# Side-chain replacements in an antibody Fv modelled against a Leucobacter DUF3892 protein

Target, a DUF3892 domain-containing protein from an unclassified Leucobacter (possibly a single domain): MMFEITAVRYGGARKTEQTITRYQLRNPETGVVSEADKETLVEWVDAGTRAYVGDGPDRAWLRVVRSFPNYLRTQADADEKNNLTSLAEF

Starting Fv: VH: QVQLQQSGADLVRPGASVKLSCTASGFTIKNQDMHWVKQRPEQGLEWIGRIDAKNGETKYAPKFQDKATLTADTSSNTAYLQLSSLTSEDTAVYYCGRLYYKFSWGQGTTLTVSS VL: DIVMTQSQKLMSTSVGDRVSITCKASQIVSYFLAWYQQKPGQSPKPLIYLASSRETGVPDRFTGSGSGTDFTLTINNVQSDDLADYFCLQINSVPLTFGAGTKLELK

A model of the two together, with the target as the first chain:
């Protein structure tokens, strides 16, 4: 299962990858849009779900960062345009 | 107000083609996946396919692969369903819209294929 | 194709009852299951997404449960406005597939 992350929602004033609380998801195969909270998406990515930011060959994949609580970030080799904090808020 | 206005009811002969339209207001289709669904009273709901209006990429259910063609015109904010080689099996109500999250469907278009 | 089976085509109920409508997938669809309501002459209306999340404006007497292959829509305290067709939709994989529907009517 693969999801494009298309928008984010922050839980507080600071807008960082750690402070994101919800994600808007698009399945690129079905064209169906949904949303998930951070805990759910962390579980999915840990279980092998692939999630990314960006379009086509420029996509940046998400990974789980072990923290209290765990959170998601784009991998280090991603274009800065293709990171979670560059997305629209919803 | 989000709305999807579908073209009016149509009566067509077998063997013809028809192009149904679905015009959005209150949102732009450019960044949307637009879905089409067929409904017959005794056969229920069938997903025809979807189009990514940003780039024109389509996915179809296998039974509609040779029947349906989806297009989108972002300048008119309109999605289209073309049905070819019409038969009585194509008599149905056709819905367009966004499925699942931020759901919105049009009012439906009744297509009747009759001799 | 993933076949979605709603074993009950018609359910008779009374106002105030609790009703459970089931949907089974022929393959695992995880949580990627939605429920829709349709009244005669109207477009389908969304109720539930991700198997258990209510759409905005849907009363809390509608609850969705299940994951994997077995799903249930439960309507508590049925009201006359709830008399409609109910169908599930899997959005796990192409082609998207609907259940055949369950009609809820007064006895």
């Amino acid at each position: 299962m693969m999801f494009e992350i298309t928008a984010v929602r922050y839980g507080g004033a600071r807008k960082t990858e750690q402070t994101i609380t919800r994600y808007q998801l698009r399945n690129p195969e079905t064209g169906v849009v949904s949303e998930a909270d951070k805990e759910t998406l962390v579980e999915w990515v840990d279980a092998g779900t692939r999630a990314y930011v960006g379009d086509g060959p420029d996509r940046a994949w998400l990974r789980v960062v072990r923290s209290f609580p765990n959170y998601l970030r784009t991998q280090a080799d991603a274009d800065e345009k293709n990171n979670l904090t560059s997305l629209a808020e919803f | 107000q989000v709305q999807l206005q579908q073209s009016g009811a149509d009566l067509v002969r077998p063997g013809a083609s028809v192009k149904l339209s679905c015009t959005a207001s209150g949102f732009t289709i450019k960044n949307q996946d637009m879905h089409w669904v067929k409904q017959r009273p005794e056969q229920g709901l069938e997903w025809i396919g979807r189009i990514d209006a940003k780039n024109g990429e389509t996915k179809y259910a296998p039974k509609f692969q040779d029947k349906a063609t989806l297009t989108a015109d972002t300048s008119s904010n309109t999605a289209y369903l073309q049905l070819s080689s019409l038969t009585s099996e194509d008599t149905a109500v056709y819905y367009c819209g966004r499925l699942y999250y931020k759901f919105s469907w049009g009012q439906g278009t009744t297509l009747t294929v009759s001799s | 194709d993933i076949v979605m089976t709603q074993s009950q085509k018609l359910m008779s109920t009374s106002v105030g009852d609790r009703v459970s409508i089931t949907c089974k997938a022929s393959q695992i669809v995880s949580y990627f299951l939605a429920w829709y309501q349709q009244k005669p002459g109207q477009s389908p209306k969304p109720l539930i997404y991700l198997a258990s999340s209510r759409e905005t404006g849907v009363p809390d007497r509608f609850t969705g449960s299940g994951s994997g292959t077995d799903f249930t829509l439960t309507i508590n305290n049925v009201q006359s406005d709830d008399l409609a067709d109910y169908f599930c939709l899997q959005i796990n994989s192409v082609p998207l597939t609907f259940g055949a529907g369950t009609k809820l009517e007064l006895k």

The site centred on two target strands and the Pro28–Glu29–Thr30 loop between them. Arg26 lay on the first strand, Gly31 to Ala36 formed the second, and Met1, Phe3 and the helix residue Trp44 offered a nonpolar flank. Binder residues carry the prefix H: (heavy) or L: (light), target residues carry none, and numbering is sequential along each chain. All structures and binding changes were computed, not observed.

## CDR-H2 and CDR-L1

The first mutant changed H:Lys59 to Arg and L:Phe32 to Gly. The lysine had formed a salt bridge with Glu29, and the ring had rested against Met1 and Phe3. The model indicated a weaker interface, so the start remained the working design. Arginine only grazed Glu29 and glycine only grazed Met1; either loss could have been responsible.

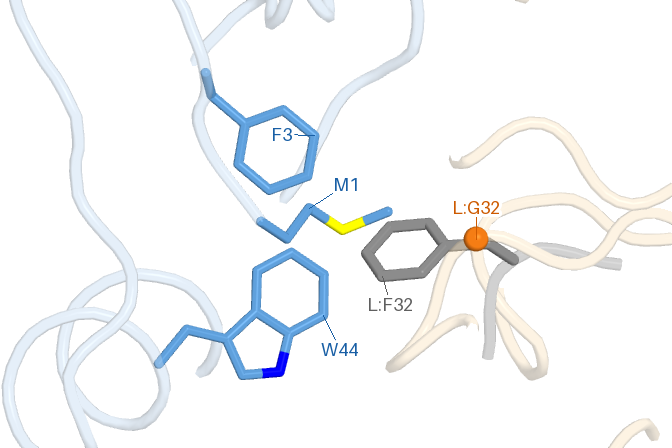
L:Phe32 to Gly beside Met1, Phe3 and Trp44, with old side chains gray, new ones orange and target residues blue. In every panel, a dashed line is a polar contact in that particular model; the discussion ignores those that don't recur across predictions.

Next came H:Arg50 to Tyr with L:Tyr31 to Arg. H:Arg50 had hydrogen-bonded to the backbone of Pro28 and Glu29 and contacted Thr30, despite the like charge of nearby Arg26, while L:Tyr31 had leaned on Trp44. The binder was predicted to grip far more loosely. No reliable pose emerged, leaving the cause unresolved.

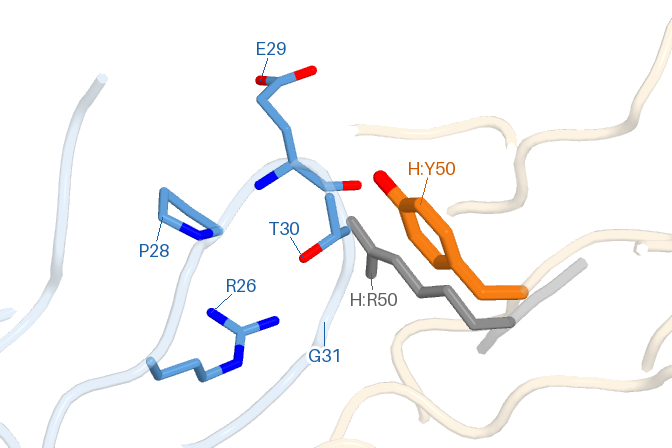
H:Arg50 to Tyr, overlaid on the earlier pose, with Arg26 and Pro28 to Gly31.

H:Asp52 to Asn neutralized a salt-bridge partner of Arg26, and L:Tyr31 to Phe removed the hydroxyl from the ring against Trp44. Predicted binding improved, and this became the working design. Asparagine still lay against Arg26 and H:Glu57 took over the salt bridge, but phenylalanine made no lasting contact. The contacts did not clearly explain the gain.

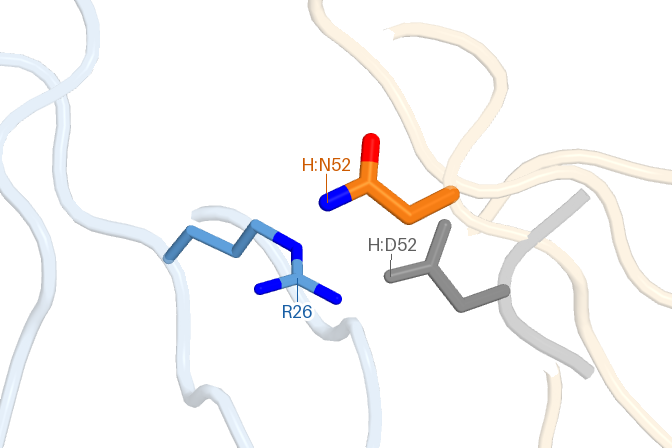
H:Asp52 to Asn beside Arg26.

H:Arg50 to Lys altered the contact with the target loop, while H:Glu57 to Pro removed the new bridge to Arg26. Binding was expected to stay about the same, and neither replacement was kept. In a shifted pose, lysine still bonded to the Glu29 backbone and H:Asp33 and H:His35 engaged Thr30, perhaps offsetting the lost salt bridges.

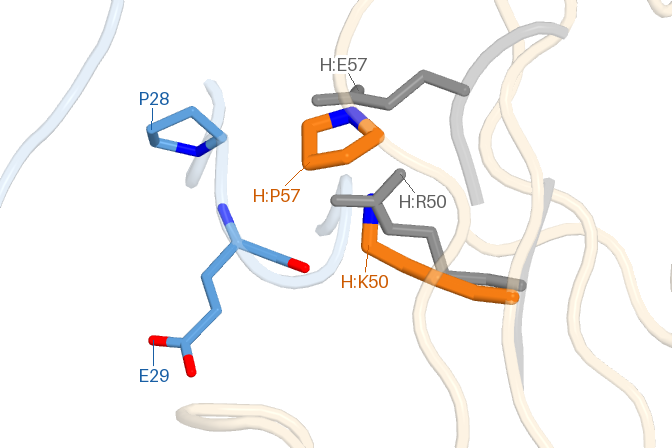
H:Arg50 to Lys and H:Glu57 to Pro with Pro28 and Glu29, the old binder overlaid on the new pose.

## Around the target loop and its strands

H:Arg50 to Gln, at the same loop contact, accompanied L:Ile91 to Glu, where isoleucine had sat against Val32. Modelled binding was far worse, with no dependable pose. Glutamine lacks the reach and charge of arginine, which may have mattered, although the glutamate could also have contributed.

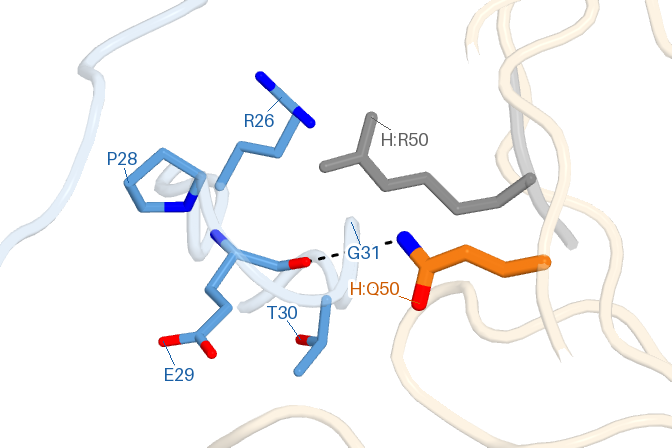
H:Arg50 to Gln with Arg26 and Pro28 to Gly31.

H:Asn31 to Arg replaced a residue that skimmed Gln24 and Ala88, and H:Lys54 to Ser replaced one bridging to Glu4 and Asp55. The model reported a weaker interface. Neither new residue held a contact, and H:Asn52 and H:Glu57 let go of Arg26. Serine could not pair with the acidic residues as lysine had, a likely cost.

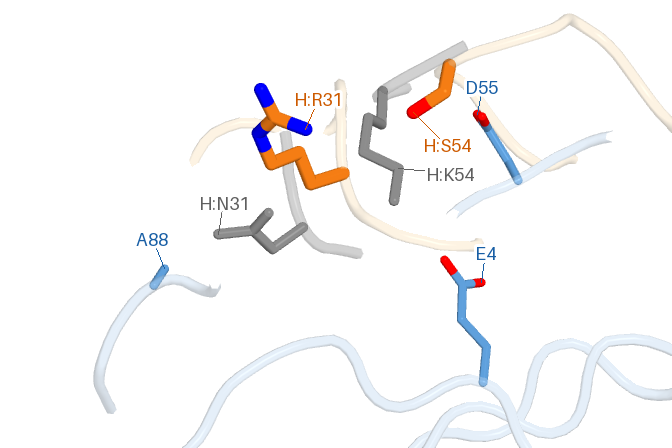
H:Lys54 to Ser and H:Asn31 to Arg with Glu4, Asp55 and Ala88.

H:His35 to Asn, at a glancing contact with Thr30 and Gly31, was combined with H:Arg50 to Asn, at the hydrogen bonds to the loop backbone. The predicted grip was far looser, and the pose was uncertain. A short, neutral amide probably could not stand in for arginine.

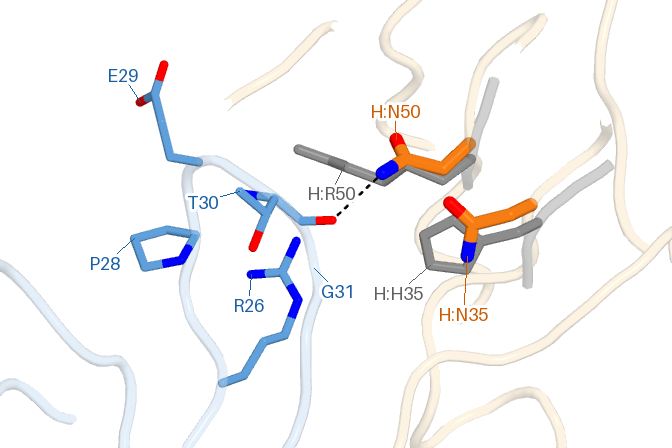
H:Arg50 to Asn and H:His35 to Asn with Arg26 and Pro28 to Gly31.

The next mutant carried H:Asp33 to Trp and H:Tyr100 to Trp. The aspartate had paired with Arg26 and touched Gly31; the tyrosine had lain along Val33 to Glu35, hydrogen-bonding to Gln24 and Glu35. Computed binding was greatly impaired. The model found no convincing pose, plausibly because the indoles crowded the site and removed polar pairings.

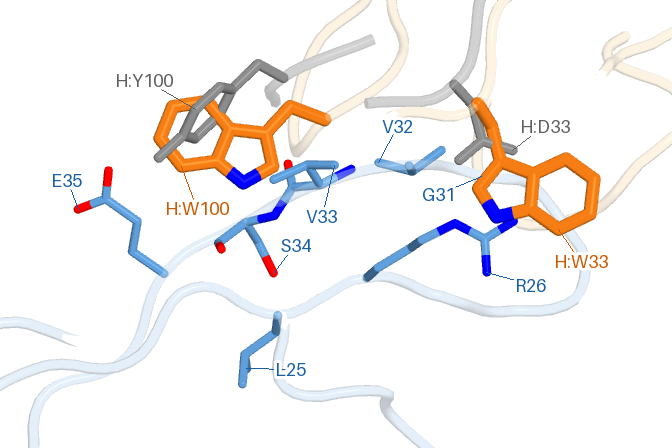
H:Tyr100 to Trp and H:Asp33 to Trp, overlaid on the earlier pose, with Arg26 and Gly31 to Glu35.

H:Arg50 to Asn recurred at the loop, now with H:Tyr100 to Leu at the strand contact. Binding was expected to weaken sharply. Asparagine merely brushed Thr30 and Gly31, leucine retained only Val33, and the salt bridges from H:Glu57 and H:Lys59 disappeared. Losing hydrogen bonds at both replaced positions probably contributed.

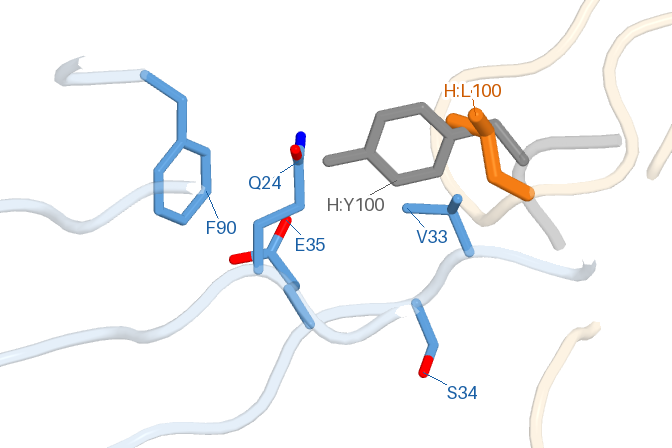
H:Tyr100 to Leu with Gln24, Val33 to Glu35 and Phe90.

## Val32 and the nonpolar flank

H:Leu99 to Ile and L:Ile91 to Asp both altered neighbours of Val32; the leucine had also made a backbone hydrogen bond with Val33. Modelled binding was better, and both were carried forward. These contacts persisted, while H:Arg50 settled against Thr30 and H:Tyr101 against Glu35. A subtle change in fit was possible, but nothing explained why aspartate would suit a valine neighbour.

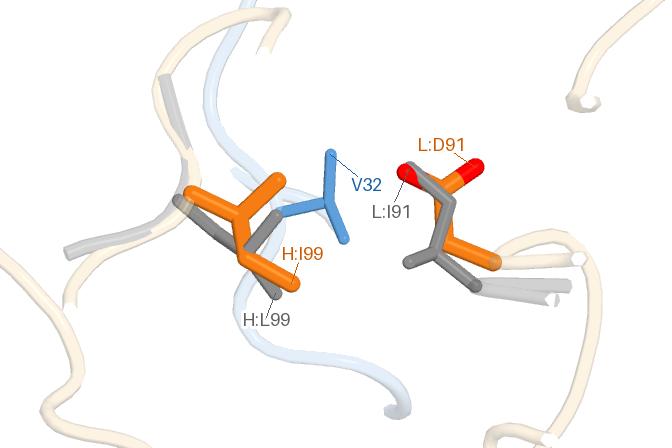
H:Leu99 to Ile and L:Ile91 to Asp around Val32.

L:Ser30 to Tyr and L:Asn92 to Leu replaced a serine with no stable contact and an asparagine that just reached Thr30. The model indicated a stronger interface, and both entered the working design. Tyrosine covered Met1 and Trp44, while leucine met Met1 and bonded through its backbone to Asn27. L:Phe31 reached Thr40, and H:Tyr101 hydrogen-bonded to Gln24 and Glu35. Burying the nonpolar flank probably helped outweigh lost CDR-H2 contacts with Arg26 and Glu4.

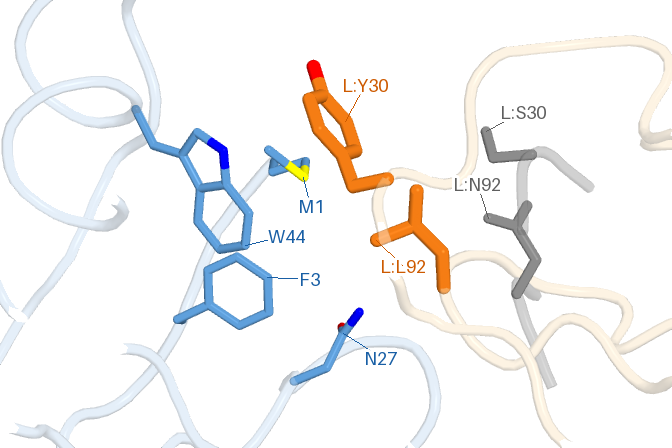
L:Asn92 to Leu and L:Ser30 to Tyr with Met1, Phe3, Asn27 and Trp44.

## The heavy- and light-chain loops across the site

H:Arg50 to Tyr, at the loop backbone, was paired with H:Asn52 to Tyr, by then only marginally touching Arg26. The predicted grip was far looser. Yet H:Tyr50 kept the backbone hydrogen bonds, and H:Tyr52 engaged Glu4 and Arg26. Light-chain contacts with Met1 and Thr40 lapsed, suggesting that the rings disturbed the wider fit; the missing positive charge may also have counted.

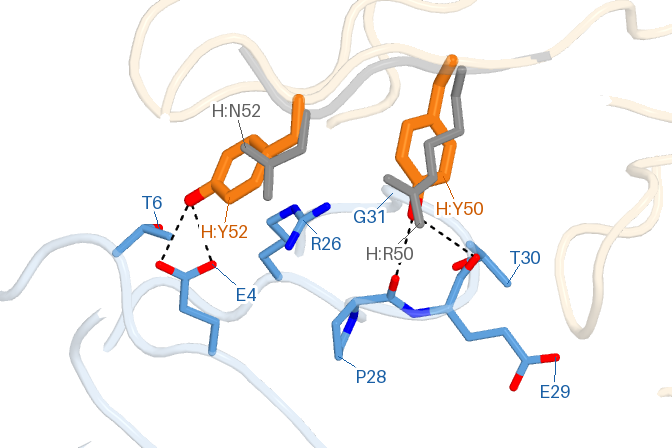
H:Arg50 to Tyr and H:Asn52 to Tyr with Glu4, Arg26 and Pro28 to Gly31, the old binder overlaid on the new pose.

H:Asp33 to Asn removed the charge paired with Arg26. It came with H:Tyr101 to Lys, where tyrosine had bonded to Gln24, Glu35 and the Val33 backbone. Computed binding was impaired. Asparagine turned to the Pro28 and Glu29 backbone, H:Arg50 shifted into a salt bridge with Glu29, and lysine scarcely reached Val33. The rearrangement apparently did not make up for the lost contacts.

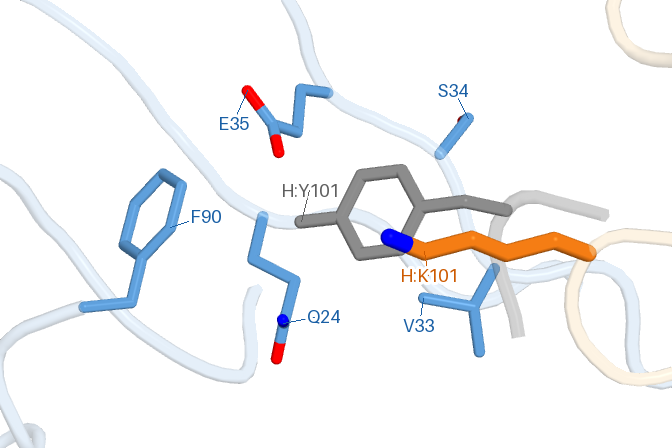
H:Tyr101 to Lys with Gln24, Val33 to Glu35 and Phe90.

L:Ser93 to Ile and L:Leu96 to Pro changed a faint and a firmer contact with Thr30, respectively. Binding was expected to stay about the same, and the working design stood. Both new residues touched Thr30 only lightly, while H:His35 gained a hydrogen bond to the Gly31 backbone, possibly in compensation.

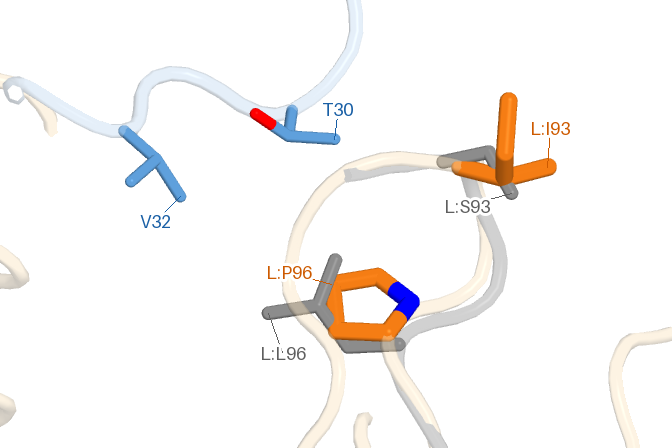
L:Leu96 to Pro and L:Ser93 to Ile with Thr30 and Val32.

H:Tyr100 to Gly and H:Tyr101 to Lys removed both rings lying along Val33 to Glu35 and bonding to Gln24. Modelled binding was far worse. Glycine made little contact; lysine followed the strand and kept the backbone bond but formed no salt bridge with Glu35. Light-chain contacts around Trp44 also rearranged. The rings and their hydroxyls probably supplied what backbone pairing alone could not.

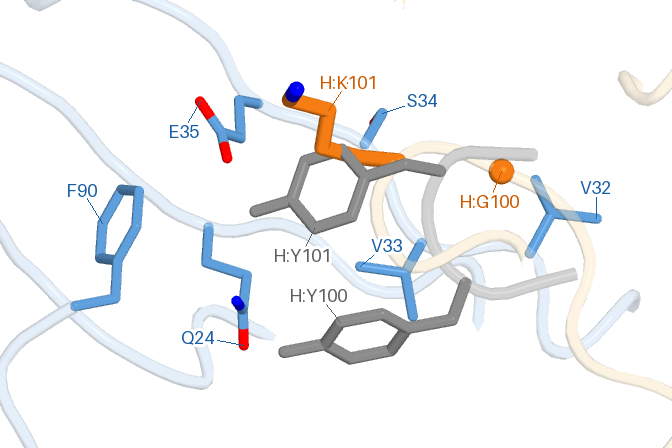
H:Tyr101 to Lys and H:Tyr100 to Gly with Gln24, Val32 to Glu35 and Phe90.

L:Tyr30 to Asn took the ring off Met1 and Trp44, and L:Asp91 to Thr changed the neighbour of Val32. The model indicated a much weaker interface. Threonine still met Val32, but asparagine made no lasting contact, and interactions with Gln24, Asn27 and Thr40 lapsed. Losing the ring was a plausible cause, though it was not tested alone.

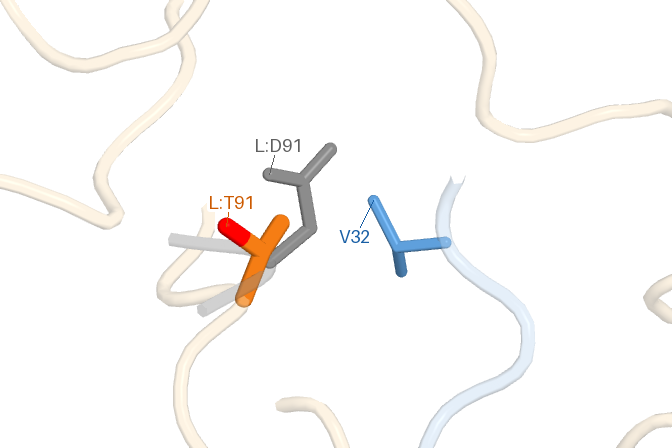
L:Asp91 to Thr beside Val32.

## What the predictions favor

The best design carried H:Asp52 to Asn, H:Leu99 to Ile, L:Ser30 to Tyr, L:Tyr31 to Phe, L:Ile91 to Asp and L:Asn92 to Leu. It was predicted to bind far better than the start, with a confidently modelled interface.

Final Fv: VH: QVQLQQSGADLVRPGASVKLSCTASGFTIKNQDMHWVKQRPEQGLEWIGRINAKNGETKYAPKFQDKATLTADTSSNTAYLQLSSLTSEDTAVYYCGRIYYKFSWGQGTTLTVSS VL: DIVMTQSQKLMSTSVGDRVSITCKASQIVYFFLAWYQQKPGQSPKPLIYLASSRETGVPDRFTGSGSGTDFTLTINNVQSDDLADYFCLQDLSVPLTFGAGTKLELK

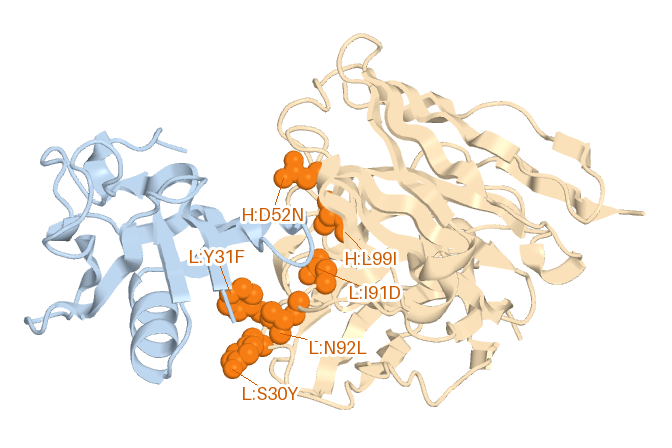
The whole final complex, with the target pale blue, the binder pale orange and side chains that differ from the start as orange spheres.

Because replacements came in pairs, preferences at single positions remained inferences. The predictions favored a long, positive side chain at H:50 against the Pro28–Thr30 loop, where only lysine substituted for arginine without loss. They also favored complementary charges: H:Asp33 for Arg26, H:Lys54 for Asp55 and H:Lys59 for Glu29. The Val32–Glu35 strand was best served by an aliphatic residue at H:99 and tyrosines at H:100 and H:101, combining backbone pairing, ring contact and polar bonds. The flank around Met1, Phe3 and Trp44 favored aromatics at L:30 to L:32 and leucine at L:92. L:Asp91 belonged to the best design without a clear structural reason, and L:93 and L:96 appeared tolerant.

The predictions argued against neutral residues at H:50, tryptophans together at H:33 and H:100, loss of the CDR-H3 tyrosines, and small side chains in place of the CDR-L1 rings.